The target was an antibiotic biosynthesis monooxygenase from Clostridia.

Target sequence: MIKIVAKNYVKADKVNDYIELAKKLVKATNDKDAGCLHYQLYQDATDPQVLTFLEEWESDEHLKQHMEAEHFKEMVPALSEFQEKPGELNIYQVVK

Starting minibinder: MSLRERMLEIIRKQYDKGKDHVILQMMYFVLMNAGLSDKELAEATKAFIAEKEKFVERLEKIGSEKALKRARNIKEFLEKLRKAVEEFEASQ

Predicted complex (target, then binder):
Amino acid sequence: MIKIVAKNYVKADKVNDYIELAKKLVKATNDKDAGCLHYQLYQDATDPQVLTFLEEWESDEHLKQHMEAEHFKEMVPALSEFQEKPGELNIYQVVK
Amino acid sequence: MSLRERMLEIIRKQYDKGKDHVILQMMYFVLMNAGLSDKELAEATKAFIAEKEKFVERLEKIGSEKALKRARNIKEFLEKLRKAVEEFEASQ
């Protein structure tokens, strides 16, 4: 199992547009992507422009398949147009 | 071929040869930041390479067979990325 923190910095006037499209990605991912254990959008409690996907995947291969999915290829580029600067990504493993 | 396309090709081929979280991290970064120009991507990639070279040094200090094998795999990946960035910059 791997955990993903994908943090995005959204333009102030595009936050609602970002959330609207990102909710569609969340639904498509949960509905279609094998090995998805958790996939949800979160907003920073103190900075409304910071939107973060918290994800859990059964394996590296399931995450790779997600990134190759048609809904990812379609929606992630559209979401990136609302970013004011590059997003940040961290990958974690469960400590056993 | 754009720098972005060249890098995705490298990422996919290298992941197929030997899975590593460093390769997967770069793949996700490139895809989630689709709005970066090739110039901006080149700068971000150089920063990524520098950070992961420090990680490679830590693996080499650990020195176990597993750590050293992982270090060699990551070094090969980073060198291919560096070459792609250098070729892009030379063409500017």
């Amino acid at each position: 199992m791997i955990k993903i923190v994908a943090k995005n910095y959204v333009k102030a006037d595009k936050v609602n547009d970002y959330i609207e499209l990102a909710k569609k990605l969340v639904k498509a991912t949960n509905d279609k992507d094998a090995g998805c254990l958790h996939y949800q959008l979160y907003q920073d409690a103190t900075d409304p422009q910071v939107l973060t996907f918290l994800e859990e995947w059964e394996s590296d291969e399931h995450l790779k398949q997600h990134m190759e999915a048609e809904h990812f290829k379609e929606m992630v580029p559209a979401l990136s147009e609302f970013q004011e600067k590059p997003g940040e990504l961290n990958i974690y493993q469960v400590v056993k | 071929m754009s720098l972005r396309e060249r890098m995705l090709e490298i990422i996919r081929k290298q992941y197929d040869k030997g899975k590593d979280h460093v390769i997967l991290q770069m793949m996700y970064f490139v895809l989630m930041n689709a709005g970066l120009s090739d110039k901006e991507l080149a700068e971000a990639t150089k920063a990524f390479i520098a950070e992961k070279e420090k990680f490679v040094e830590r693996l080499e200090k650990i020195g176990s067979e597993k750590a050293l094998k992982r270090a060699r795999n990551i070094k090969e990946f980073l060198e291919k990325l560096r070459k792609a960035v250098e070729e892009f910059e030379a063409s500017q």

The structures here were predictions, and every verdict on binding was computed from them rather than measured.

## Variant 1: L24W and Y28W

We begin with two changes in the binder's second helix, L24W and Y28W. Leu24 lay against target Asp60, Leu63 and Met67, while Tyr28 sat among target Ile4, Leu63, Met67, Phe72 and Leu89 and hydrogen-bonded to Glu55. The variant was predicted to bind far worse than the starting design, our first template. No reliable pose emerged. The tryptophans may have been too bulky, though neither was tried alone.

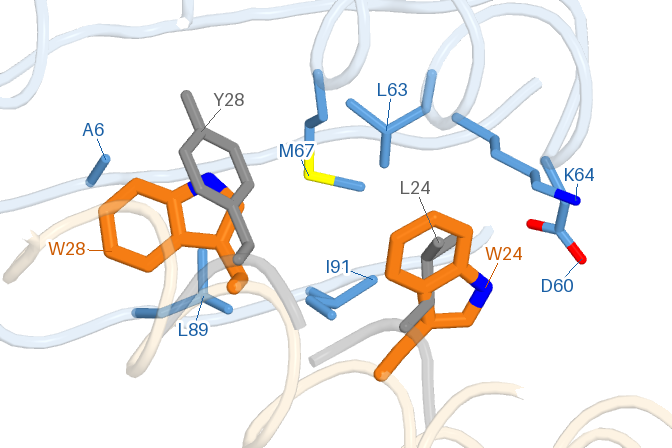
L24W and Y28W, with old side chains gray, new ones orange, and target residues including Leu63, Met67 and Leu89 blue. The close-ups each come from a single predicted structure, whose polar contacts are dashed; a bond that most other predictions lack is treated as absent in the text.

## Variant 2: L24I

L24I swapped that same leucine, beside target Asp60, Leu63 and Met67, for its isomer. Predicted binding was much worse, and the binder could not be placed with confidence. Isoleucine is similarly hydrophobic but branches nearer the backbone, so shape probably mattered here.

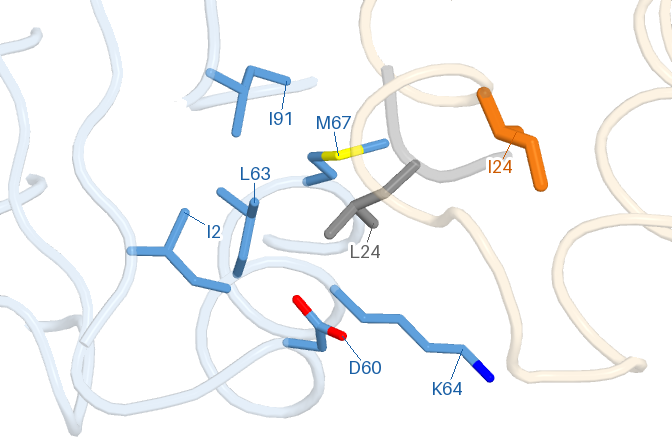
L24I beside target Asp60, Leu63 and Met67.

## Variant 3: L24A and L31V

Next, L24A shortened Leu24, and L31V trimmed the binder leucine touching target Met67 and Phe72. This pair was predicted to bind far worse. There was no dependable structure to inspect, but smaller side chains plausibly left the hydrophobic surface around target Met67 poorly covered.

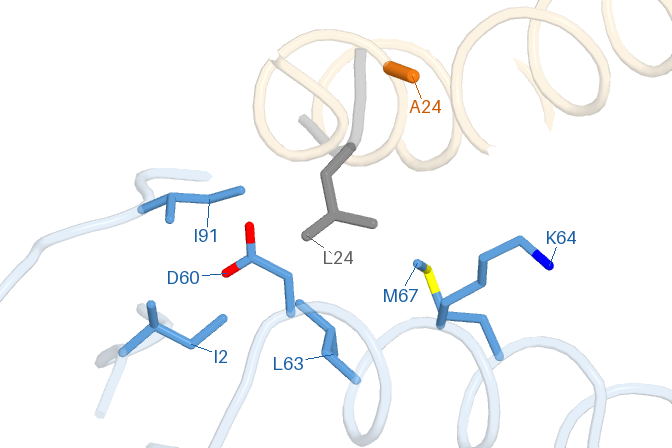
L24A, overlaid on the template's pose, near target Asp60, Leu63 and Met67.

## Variant 4: Q25W

Binder Gln25 hydrogen-bonded to the backbone of target Leu89 and rested against Leu89 and Ile91. With Q25W, the design was predicted to bind much worse. Its placement was uncertain; a rigid ring perhaps could neither fit along this target strand nor reproduce the bond.

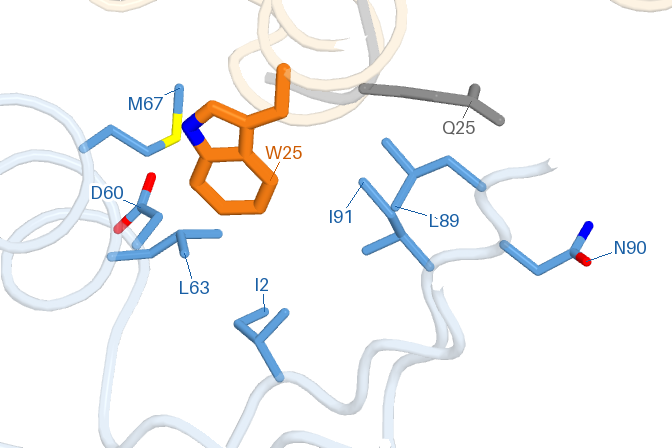
Q25W next to target Leu89, Asn90 and Ile91.

## Variant 5: R12E

Over in the binder's first helix, R12E reversed the charge of an arginine that only grazed target Glu68. The variant was predicted to bind better. Glu12 formed a salt bridge with target Lys64, which apparently outweighed having the like charge of Glu68 nearby. This became the template.

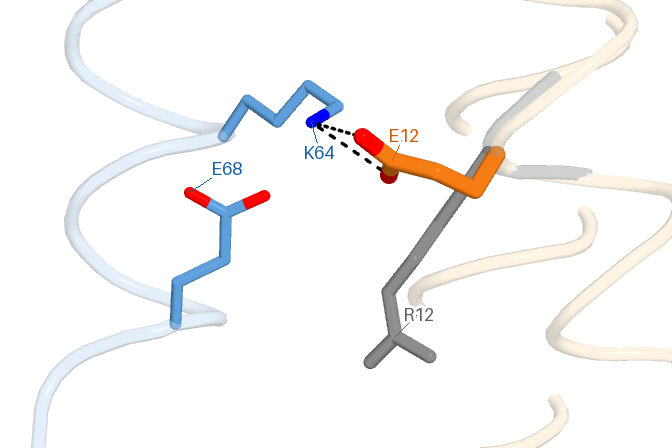
R12E with target Lys64 and Glu68.

## Variant 6: Y15H and H21I

Y15H replaced a tyrosine that hydrogen-bonded to target Glu61 and leaned on Lys64. Alongside it, H21I replaced a histidine that hydrogen-bonded to target Asp60 and touched Gln93. Modelled binding was far worse, with no trustworthy pose. Losing a partner for either acidic residue could have been responsible.

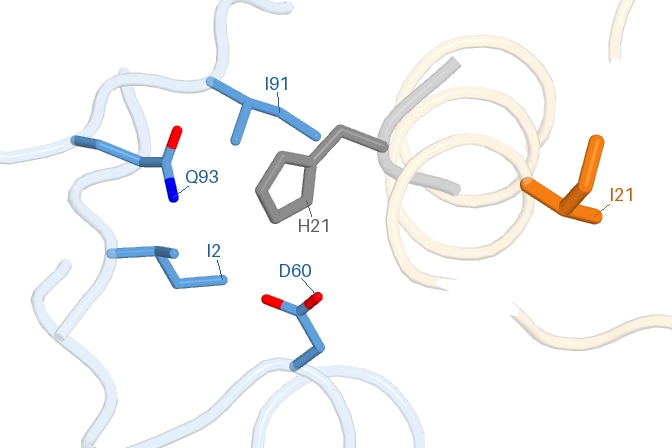
H21I, superimposed on the template's pose, near target Asp60 and Gln93.

## Variant 7: L24R and L31V

In this template, binder Leu24 touched target Asp60 and Lys64, and Leu31 still met Met67 and Phe72. L24R together with L31V was predicted to bind much worse, and the complex was left uncertain. Arginine might have paired with target Asp60, but its length and charge, or valine's shorter reach, may have disrupted the packing.

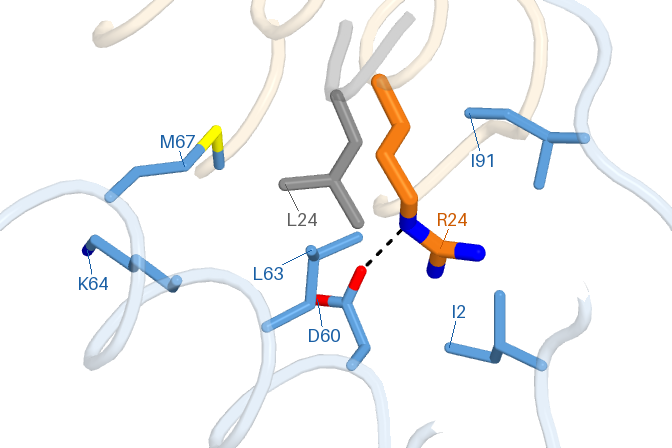
L24R among target Asp60, Leu63 and Lys64.

## Variant 8: M32Q

M32Q put an amide where the binder's methionine lay across target Ala6, Gly87, Glu88 and Leu89. The prediction was for worse binding. Gln32 hydrogen-bonded to target Asn8 and the backbones of Lys7 and Glu88, but packed only against Gly87. Elsewhere, binder Tyr15 lost its bond to target Glu61. The new polar contacts probably did not repay the lost hydrophobic packing.

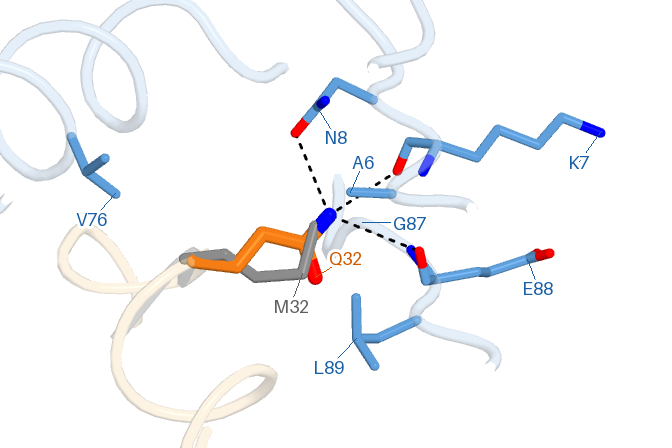
M32Q with target Ala6, Lys7, Asn8 and Gly87 through Leu89.

## Variant 9: Q25I

Q25I returned to the glutamine bonded to target Leu89's backbone and lying against Ile91. This variant was predicted to bind far worse and gave no convincing pose. Isoleucine's side chain cannot make that bond, and its short, branched shape may also have fitted poorly.

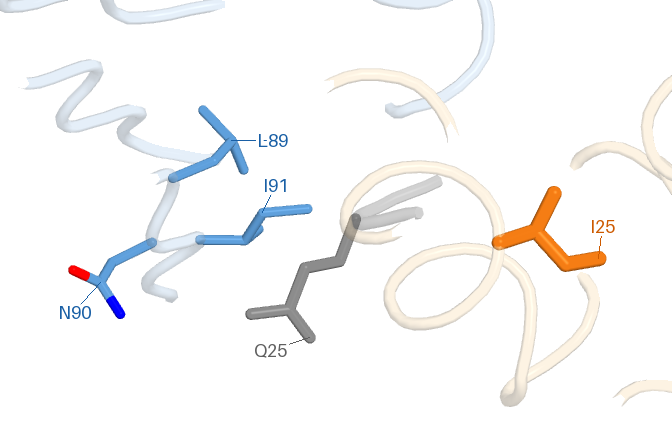
Q25I, laid onto the template's pose, beside target Leu89, Asn90 and Ile91.

## Variant 10: Q25K and Y28M

Q25K changed the same glutamine, while Y28M replaced the tyrosine bonded to Glu55 within the target's hydrophobic patch. Together they were predicted to bind much worse. No reliable contacts could be read. Losing the ring and its hydroxyl was a plausible cause, although this variant alone could not separate the changes.

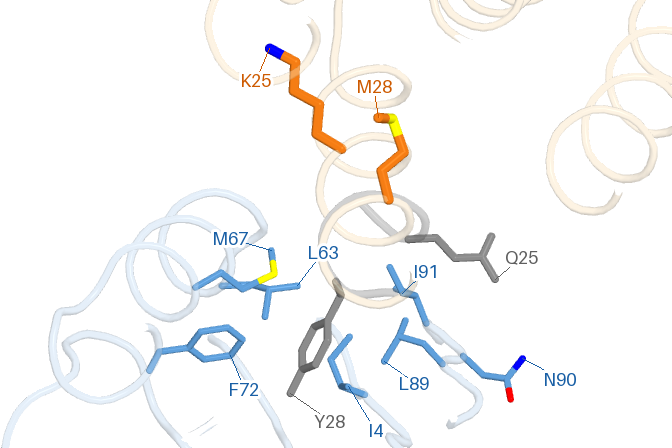
Q25K and Y28M, overlaid on the template's pose, with target Ile4, Met67, Phe72 and Leu89.

## Variant 11: F29L and A44L

F29L altered a phenylalanine that just brushed target Gly87, and A44L enlarged a residue in the binder's third helix with no consistent target contact. The result was predicted to bind better. Leu29 settled against target Glu88 and Leu89, Leu44 grazed Pro86, and the backbone of binder Met32 gained a hydrogen bond to target Gln83. Closer packing along the strand may have helped, but neither change was isolated. Both entered the template.

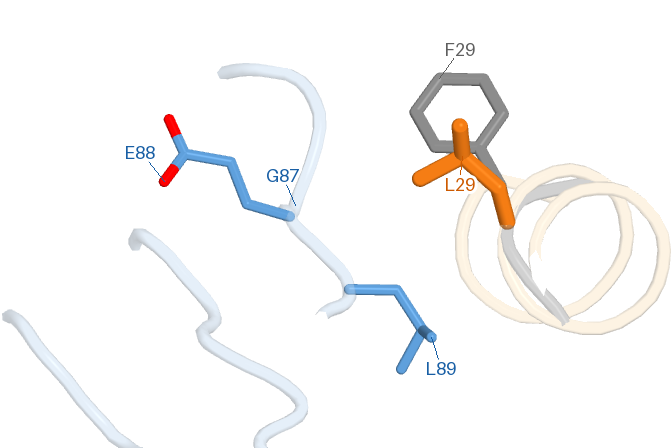
F29L alongside target Gly87, Glu88 and Leu89.

## Variant 12: L24Y

L24Y placed an aromatic ring where leucine touched target Asp60 and Lys64. Binding was predicted to be far worse. Tyr24 kept both contacts, but binder Met27 lost touch with target Lys64, and Met32 lost its backbone bond to target Gln83. The ring may have nudged the helix aside, though these modest losses did not fully explain so large a drop.

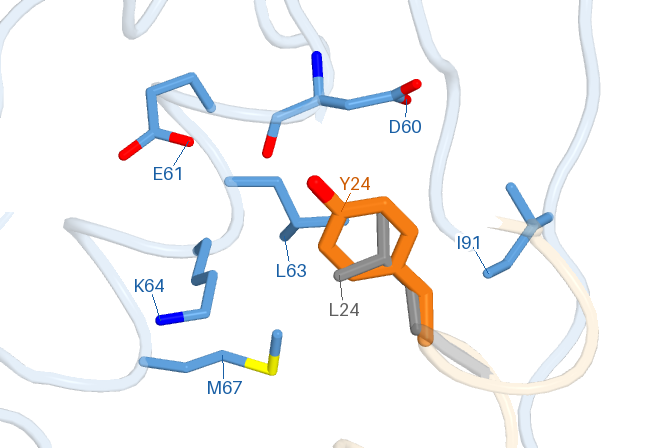
L24Y near target Asp60, Leu63 and Lys64.

## Variant 13: L31K and G35S

L31K changed the leucine on target Met67 and Phe72, and G35S changed a loop glycine whose backbone hydrogen-bonded to target Ser80. This variant was predicted to bind better. Lys31 kept both contacts, presumably through its long hydrocarbon stem. Ser35 kept the backbone bond, packed against target Ser80 and Glu81, and added hydrogen bonds to Ser80 and the Glu81 backbone.

Meanwhile, binder Leu24 traded target Lys64 for Leu63 and Ile91, and Met32's bond to target Gln83 disappeared. Either change could have supplied the gain, and both joined the template.

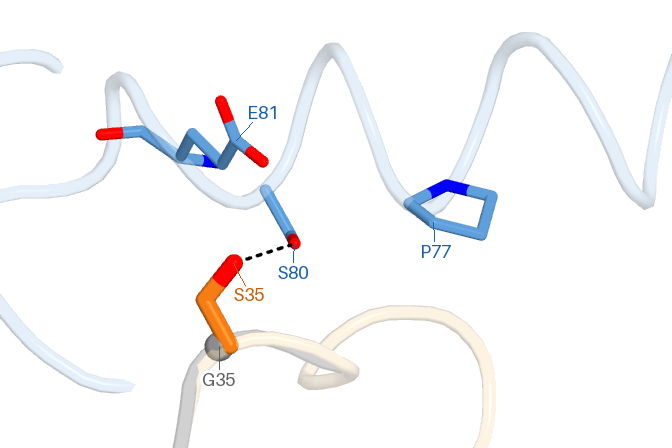
G35S with target Pro77, Ser80 and Glu81.

## Variant 14: Q25K

Now Q25K came alone, at the glutamine contacting target Leu89 and Ile91. It was predicted to bind about as well as the template, which kept Gln25. Lysine preserved the packing and the backbone hydrogen bond, suggesting that a flexible donor was what this site needed. In hindsight, that pointed to Y28M in variant 10, albeit on a different template.

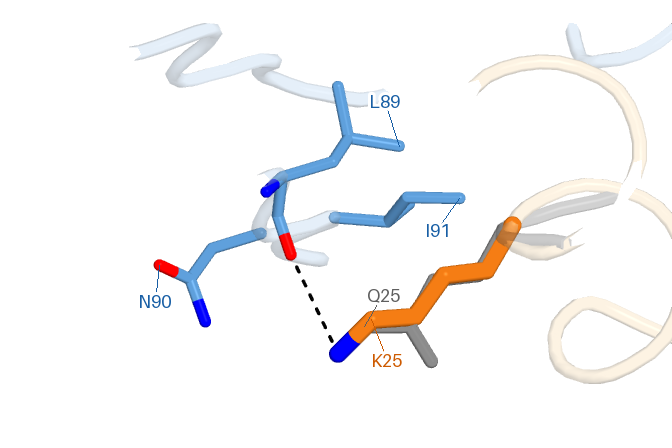
Q25K beside target Leu89, Asn90 and Ile91.

## Variant 15: S35A

S35A removed the binder hydroxyl that bonded to target Ser80 and Glu81. Predicted binding was essentially unchanged, and Ser35 stayed. Alanine retained the backbone bond to Ser80 and the packing against both residues, so the hydroxyl's bonds seemed to add little.

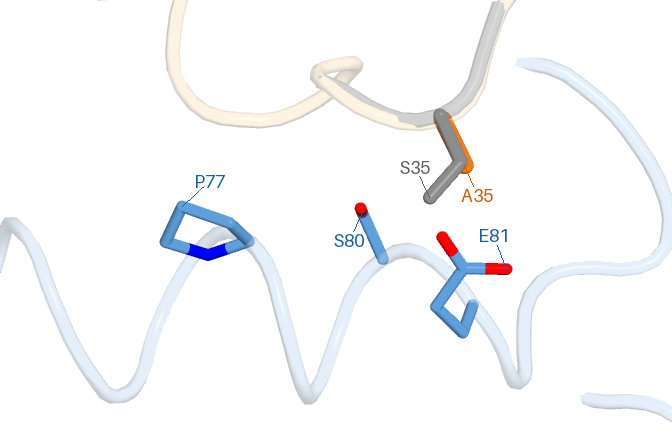
S35A near target Pro77, Ser80 and Glu81.

## Variant 16: K31I and S35A

Here S35A was combined with K31I, at the lysine lying on target Met67 and Phe72. The combination was predicted to bind worse. Ile31 kept target Phe72 but exchanged Met67 for Val76. Among other shifts, binder Leu24 lost target Leu63, and both Leu24 and Gln25 lost Ile91. Since S35A alone was neutral, K31I was the likely cause, perhaps because branching near the backbone altered how the helix sat.

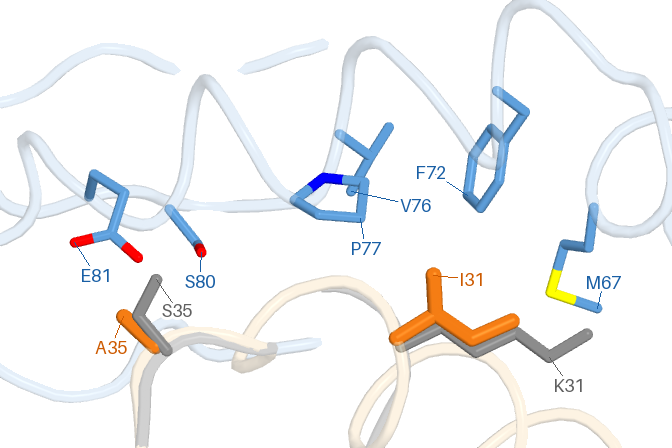
K31I and S35A with target Met67, Phe72, Val76, Ser80 and Glu81.

## Variant 17: Q25M and L29A

Q25M replaced the glutamine bonded to target Leu89, and L29A shortened the leucine resting on target Glu88. Computed binding came out worse. Met25 still lay against target Leu89 and Ile91 but made no hydrogen bond, Ala29 only skimmed Leu89, and binder Tyr28 lost target Phe72. The missing bond, the thinner packing or both may have been to blame.

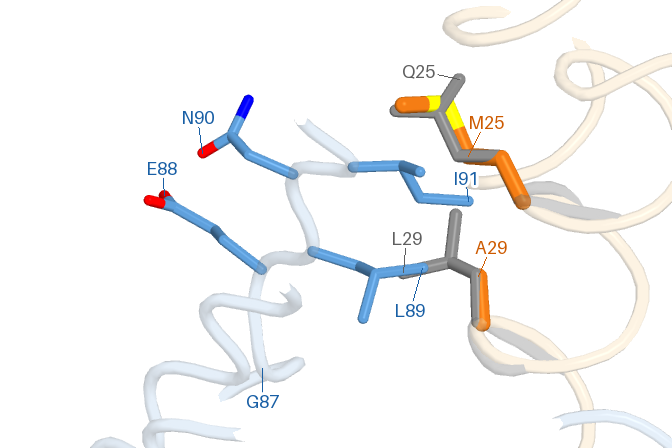
Q25M and L29A along target Gly87 through Ile91.

## What the predictions favored

The best design was variant 13, carrying R12E, F29L, L31K, G35S and A44L. It was predicted to bind far better than the start, with a confidently modelled interface.

Final sequence: MSLRERMLEIIEKQYDKGKDHVILQMMYLVKMNASLSDKELAELTKAFIAEKEKFVERLEKIGSEKALKRARNIKEFLEKLRKAVEEFEASQ

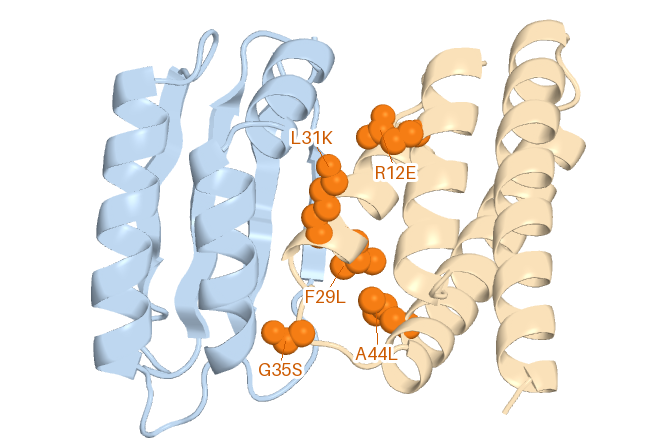
The whole final complex, with the target pale blue, the binder pale orange, and side chains that differ from the start as orange spheres.

So what did this target want? The predictions favored a binder helix covering its hydrophobic patch, with Tyr28 reaching target Glu55, Met32 spanning target Ala6 and Leu89, and leucine at position 24, where every replacement tried, alone or paired, fared far worse. Binder position 25 suited a flexible hydrogen-bond donor, glutamine or lysine, and position 31 a side chain reaching both target Met67 and Phe72, as leucine and lysine did.

Around that core, they favored an acidic residue at binder position 12 facing target Lys64, with Tyr15 and His21 retained as partners for target Glu61 and Asp60. Leucine at 29 and serine or alanine at 35 fitted well, though their individual benefit remained unproven. The things to avoid were bulky rings at 24 and 25, branching near the backbone at 24, 25 and probably 31, and trading Met32's packing for extra hydrogen bonds.